The starting design was a 77-residue minibinder directed at a nucleotidyltransferase substrate binding protein from Gammaproteobacteria.

Target sequence: MIDYSDFENSLKNLQRYHEAYKGGKHLADSNDLEELAQMGLIQSFEVCYETILKALRRHLTEDLGVTDPGNGAKLMFRTAGDNGLLSKNLDRWLNYVDARNTTSHDYSLEKLLYVLELIPKFIADAIELYQAVTGIEWES

Starting binder sequence: DDDDDIVDIFVFAVLNSKHREKIFKLVEKVVNALSDGIIDKIIDKLVDKADDDDDDDSEPIKEFIKLIRYLEKKKKQ

Structure prediction before any mutation:
Amino acid sequence: MIDYSDFENSLKNLQRYHEAYKGGKHLADSNDLEELAQMGLIQSFEVCYETILKALRRHLTEDLGVTDPGNGAKLMFRTAGDNGLLSKNLDRWLNYVDARNTTSHDYSLEKLLYVLELIPKFIADAIELYQAVTGIEWES
Amino acid sequence: DDDDDIVDIFVFAVLNSKHREKIFKLVEKVVNALSDGIIDKIIDKLVDKADDDDDDDSEPIKEFIKLIRYLEKKKKQ
């Protein structure tokens, strides 16, 4: 049986931190605190993304019997889509792959804000994926 | 609740090791601006995080605890 706890916990953390970031309207009183929070929120996205890749690869190979789910993240998500795990959201998942690659290097303010805008959509799509691979309803 | 959100955001953000030099500078500025009560809550939360993990991932957390304690003492002088 696949252990999905890292996926679940990192997604709960990302969701909680995103809500804290949105609720902290006094962050605008300190540019340094807001910048620090944005860096941390992007890191939480990175952690959650990596736990998803790990869990998805195991689900495809161990539960669905896929012999070769693909080398690299985009091929793996295409394989997941072929197996009905992504609903009609494959294009968004490919965008998240590109967003994750952007966060691997130094990035401009424009790239930072773009990734931050994707995070709420990523959370919603990750919840759907969690339910698809585990069969467990998301309750947070 | 605003204080708890600030604590959670700070703790969460401090764990971003990929930008350590930049995070160090930001932590110094933010600690100087925060109240001692909030800084104490941040330290308590980081200590709890380091103890709960009980593995190799706790070393970066311990480094930040040391830094924040140093900055808090420097601020009081």

All structures and effects on binding described here came from computation, not experiment.

The binder laid two helices and their connecting loop against a mostly helical site. On helix 1, I9, F10, F12 and A13 covered target Y17, A20, L36, A37, G40 and S44, while D8 formed a salt bridge with target R16. In the loop, N16 met target Q43, and K18 paired with target E46. Helix 2 ran along target D32, L33, E35, L36 and M39. Each variant was compared with the template, the best design up to that point.

## Variant 1: F12L/A13V/L26R

F12L/A13V/L26R ranked worse than the starting design. Binder F12 had rested on target Y17, G40 and S44, A13 on target L36, and L26 on target D32, E35 and L36. The variant could not be placed reliably, so its new contacts were unknown. Removing a ring, enlarging a small side chain or adding a charge could each have disturbed the fit.

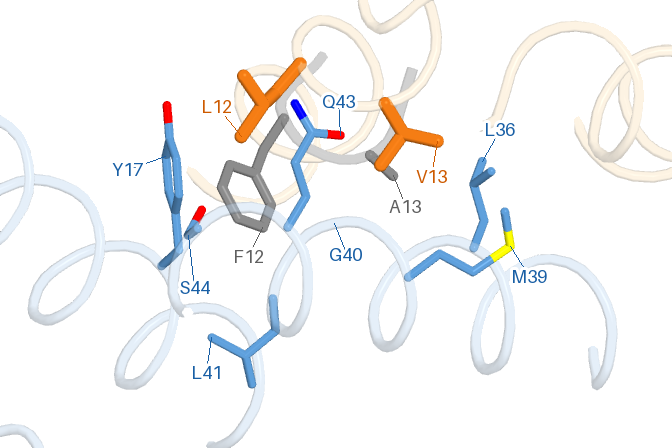
F12L and A13V near target Y17, L36, G40 and S44, with old side chains in gray, new ones in orange and target residues in blue. Only one of the repeated predictions is pictured each time, with dashes for its possible hydrogen bonds; the description keeps to bonds found in a majority of the models.

## Variant 2: N16R/L26H

N16R/L26H was predicted to weaken binding. Binder N16 had made a backbone hydrogen bond to target Q43, but the variant's contacts were unresolved because its position was uncertain. Like variant 1, it exchanged L26 for a polar residue. This suggested a preference for nonpolar packing against target L36, although neither variant isolated that replacement.

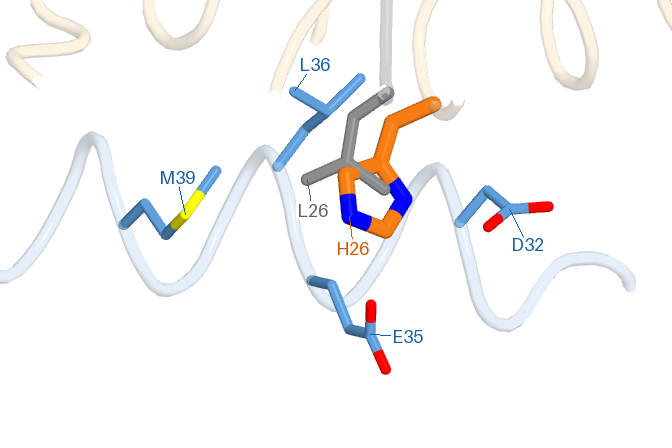
L26H beside target D32, E35, L36 and M39.

## Variant 3: I9M/H19L

I9M/H19L underperformed in silico. In the template, binder I9 touched target A20 and A37, and H19 lay against target M39. Both new side chains were hydrophobic, yet no dependable arrangement of the complex emerged, leaving the cause unclear.

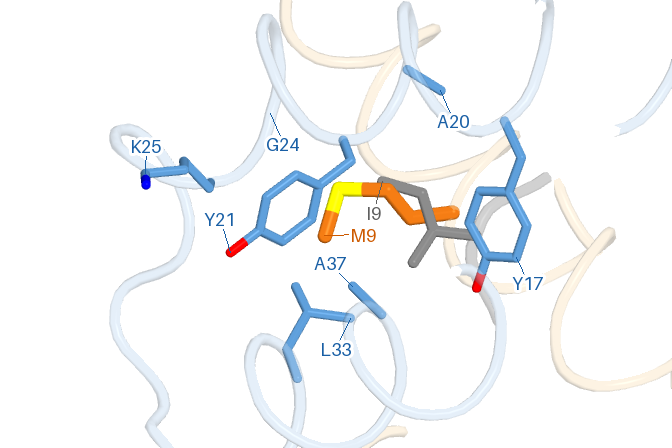
I9M among target Y17, A20, Y21 and A37.

## Variant 4: I9L

With I9L alone, predicted affinity rose sharply. Whereas isoleucine had touched target A20 and A37, leucine reached target Y17, A37 and G40. Binder D5 and D8 also gained packing against target R16, and I6 against target A20. Leucine branches one carbon farther from the backbone, which probably suited the space left by the target's small alanine and glycine and let helix 1 settle. This variant became the template.

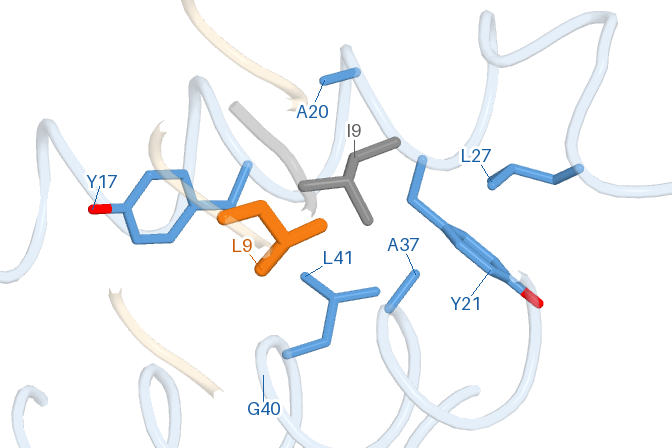
I9L among target Y17, A20, A37, G40 and L41.

## Variant 5: D8S/V30I

D8S/V30I ranked below the template. Short, neutral S8 kept the contact with target Y17 but gave up the salt bridge and packing with target R16. Binder I30 still touched target L33 and L36, but no longer D32. Elsewhere, binder I38 reached target H26, while F10 and F12 lost target L33 and V47, respectively. The missing charge pair may have contributed.

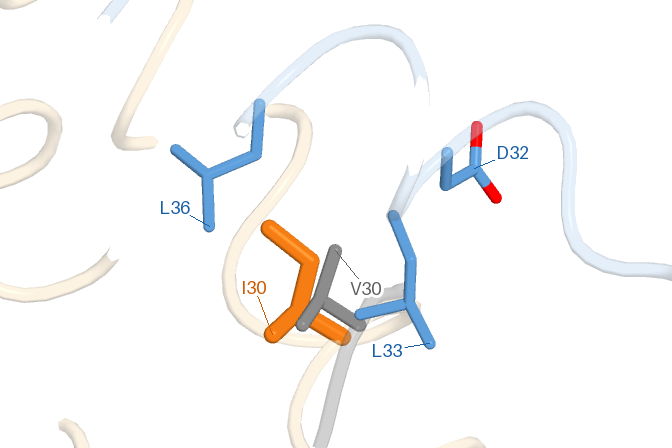
V30I beside target D32, L33 and L36.

## Variant 6: N16H

N16H left predicted affinity essentially unchanged. Binder N16 had packed against target Q43 and hydrogen-bonded to it, whereas histidine only grazed it. That hydrogen bond therefore appeared dispensable, and the template was retained.

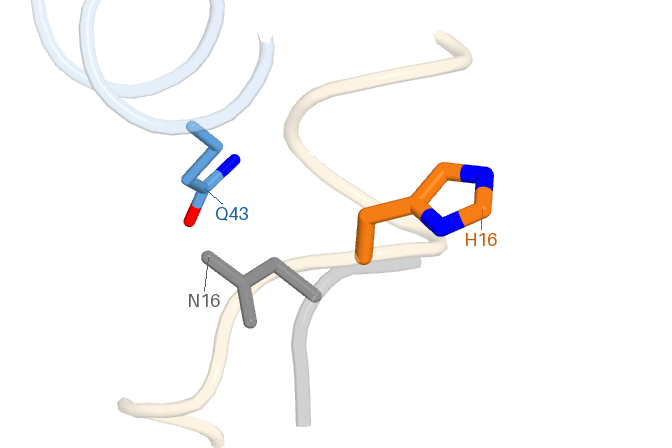
N16H next to target Q43.

## Variant 7: I6L/K22R/A33I

I6L/K22R/A33I outperformed the template in silico. Binder residue 6 moved from target A20 to H26. R22 preserved lysine's salt bridge with target E35 and its packing on target M39, and I33 offered target L33 more nonpolar surface than alanine had. Contact with target L36 was gained by binder I23 and lost by V30. Fuller packing at the edges was a plausible explanation, but no single replacement could be credited. All three were carried forward.

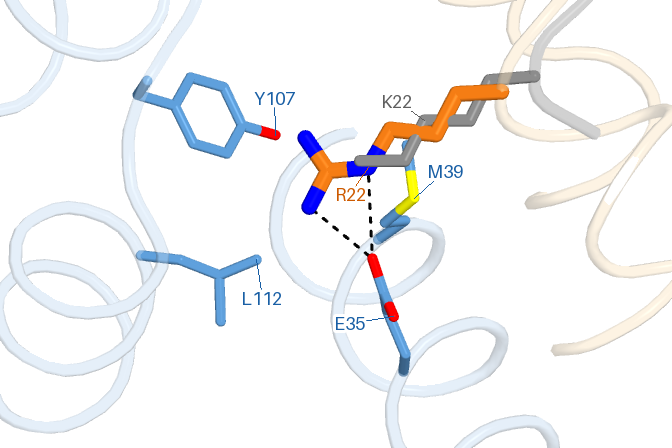
K22R near target E35, M39 and Y107.

## Variant 8: F10L/N16Q

F10L/N16Q was predicted to strengthen binding. Binder L10 kept phenylalanine's contacts with target L33, L36 and A37 but no longer reached L27. Q16 packed against target Q43 without the hydrogen bonds seen with asparagine. These losses did not explain the gain, although the smaller leucine may have fitted the aliphatic patch more comfortably. Both replacements entered the template.

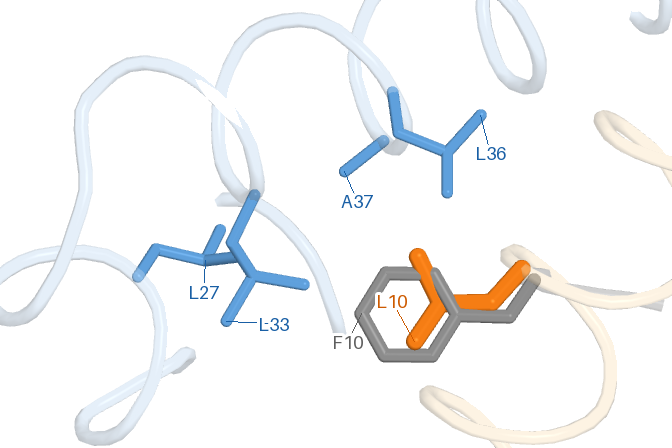
F10L among target L27, L33, L36 and A37.

## Variant 9: I23A/V30I

I23A/V30I ranked about level with the template. Binder I23 had packed on target M39, whereas alanine only brushed target L36 and M39. I30 met target D32 and L33 just as valine had. Binder A13 gained contact with target M39, perhaps compensating for the shorter side chain, and H19 lost target Y107. Neither replacement was kept.

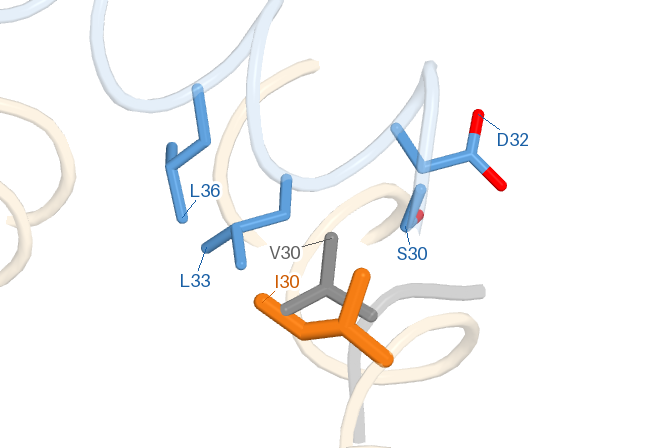
V30I near target S30, D32, L33 and L36.

## Variant 10: D8S/Q16H/V30I

By the model, D8S/Q16H/V30I was less likely to bind. S8 again lost target R16 while retaining Y17. Binder H16 traded glutamine's packing on target Q43 for a backbone hydrogen bond, and I30 kept valine's partners. Since H16 and I30 had each appeared in a neutral variant, the lost salt bridge was the likeliest contributor, though it was not tested alone.

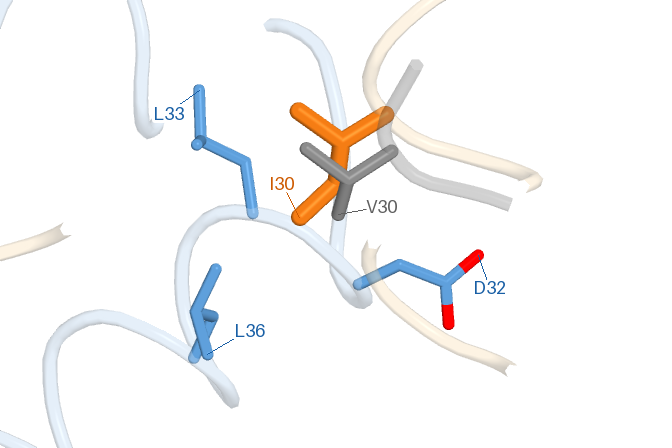
V30I alongside target D32, L33 and L36.

## Variant 11: D8S/I23A/N32P

D8S/I23A/N32P made little difference to predicted binding. S8 once more let go of target R16, and A23 barely reached target M39. Binder residue 32 had no stable target contact as either asparagine or proline. As in variant 9, binder A13 gained target M39 and H19 lost target Y107. The D8 salt bridge thus seemed helpful in some settings but not essential, and the contacts did not show what offset its loss here.

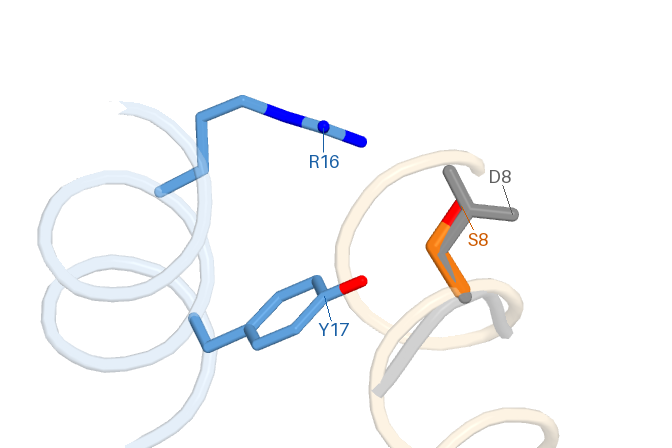
D8S next to target R16 and Y17.

## Variant 12: I23L

Predicted affinity held steady with I23L. Leucine lay against target M39 as isoleucine had. Together with the alanine variants, this suggested that binder position 23 accepted small and medium aliphatic side chains. The template kept isoleucine.

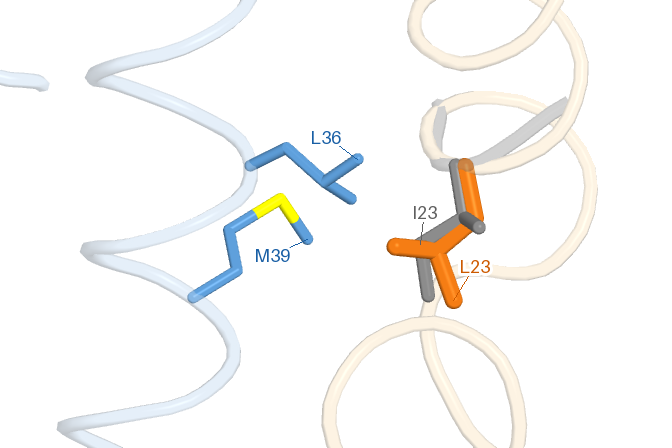
I23L beside target L36 and M39.

## Variant 13: A13Y/Q16N/I23W

A13Y/Q16N/I23W ranked far worse. Binder Y13 extended beyond alanine's partner, target L36, to M39 and G40, while W23 left target M39 and only skimmed L36. N16 exchanged packing on target Q43 for a backbone hydrogen bond. Binder K29 gained a salt bridge with target D32, but L9 lost target L41, and V30 lost target D32 and L33. The two large rings probably crowded the interface and displaced the helices.

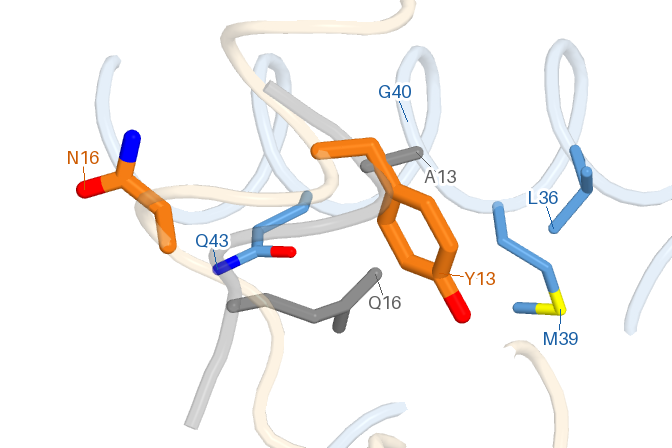
A13Y and Q16N near target L36, M39, G40 and Q43.

## Variant 14: S17A/V30I

S17A/V30I performed much like the template in silico. Binder residue 17 made no lasting target contact before or after, and I30 again matched valine on target D32 and L33. Binder H19 lost target Y107 without evident cost. The extra methylene at position 30 appeared to offer no advantage, and neither replacement was adopted.

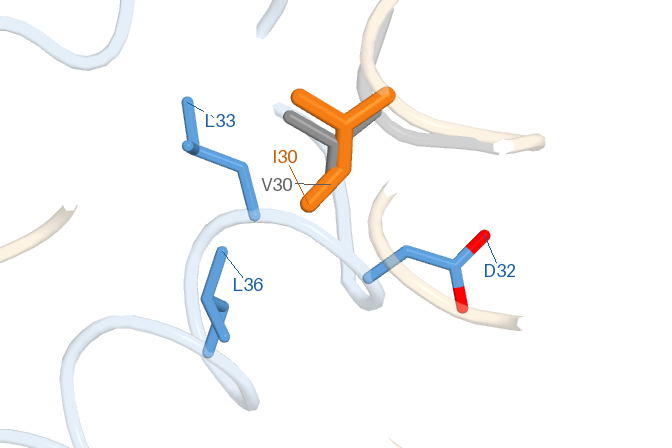
V30I with target D32, L33 and L36.

## Variant 15: D3L/L6K/L10A

Predicted affinity fell steeply with D3L/L6K/L10A. In the template, binder D3 hydrogen-bonded to target H26, L6 packed on the same residue, and L10 covered target L33, L36 and A37. The variant had no well-defined binding geometry. Removing a hydrogen-bond acceptor, charging a packing position and shortening L10 plausibly undermined helix 1's hold, but their effects could not be separated.

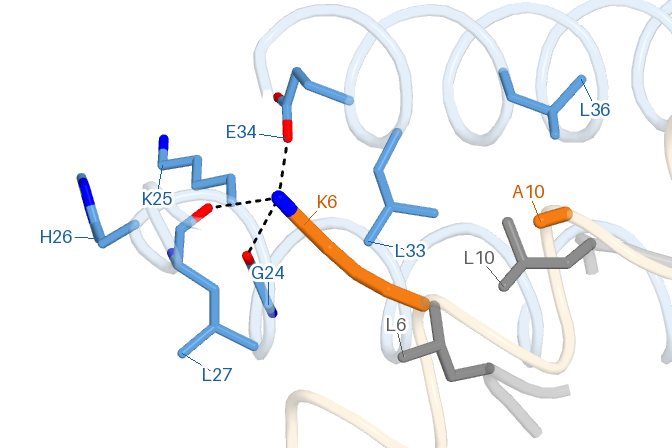
L6K and L10A near target H26, L27, L33 and L36.

## Variant 16: K29W

K29W was predicted to weaken binding substantially. Tryptophan packed against target D32 as lysine had, but binder L9, H19 and I23 lost target L41, Y107 and M39, respectively. The replacement removed a positive charge beside an acidic target residue, and the distant losses suggested that the bulky ring also shifted the binder.

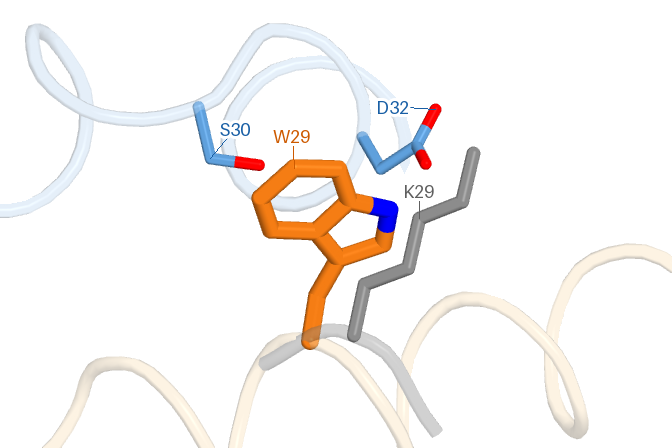
K29W near target S30 and D32, with the old binder superimposed on the new pose.

## The final design and the target's preferences

The best design was variant 8, which carried I6L/I9L/F10L/N16Q/K22R/A33I. It ranked far above the starting design, and its interface was predicted with confidence.

Final binder sequence: DDDDDLVDLLVFAVLQSKHRERIFKLVEKVVNILSDGIIDKIIDKLVDKADDDDDDDSEPIKEFIKLIRYLEKKKKQ

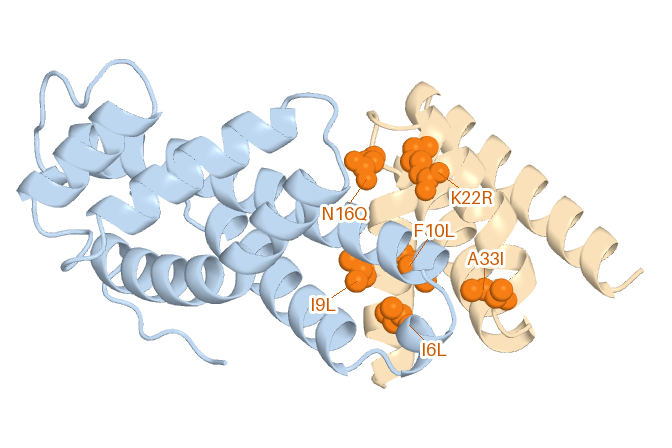
The final complex, with the target in pale blue, the binder in pale orange and side chains differing from the start as orange spheres.

The predictions favored closely fitted aliphatic side chains over a largely nonpolar target surface. The clearest preference was leucine at binder position 9, against target Y17, A37, G40 and L41. L10 on target L33, L36 and A37, and the flanking L6 and I33, were supported only in combinations. Binder F12, a small residue at 13 and nonpolar L26 completed the core, and every variant that altered them ranked lower, always with other replacements present.

Around this core, the favored design matched the target's charges, with binder D5 and D8 at target R16, K18 at target E46, R22 at target E35 and K29 near target D32. Binder positions 16, 17, 23 and 30 appeared to tolerate modest changes. The predictions argued most directly against tryptophan at binder position 29 and, less directly, against large rings at 13 and 23, polar residues at 26, removing the charge at 8, or stripping helix 1 of its contacts at 3, 6 and 10.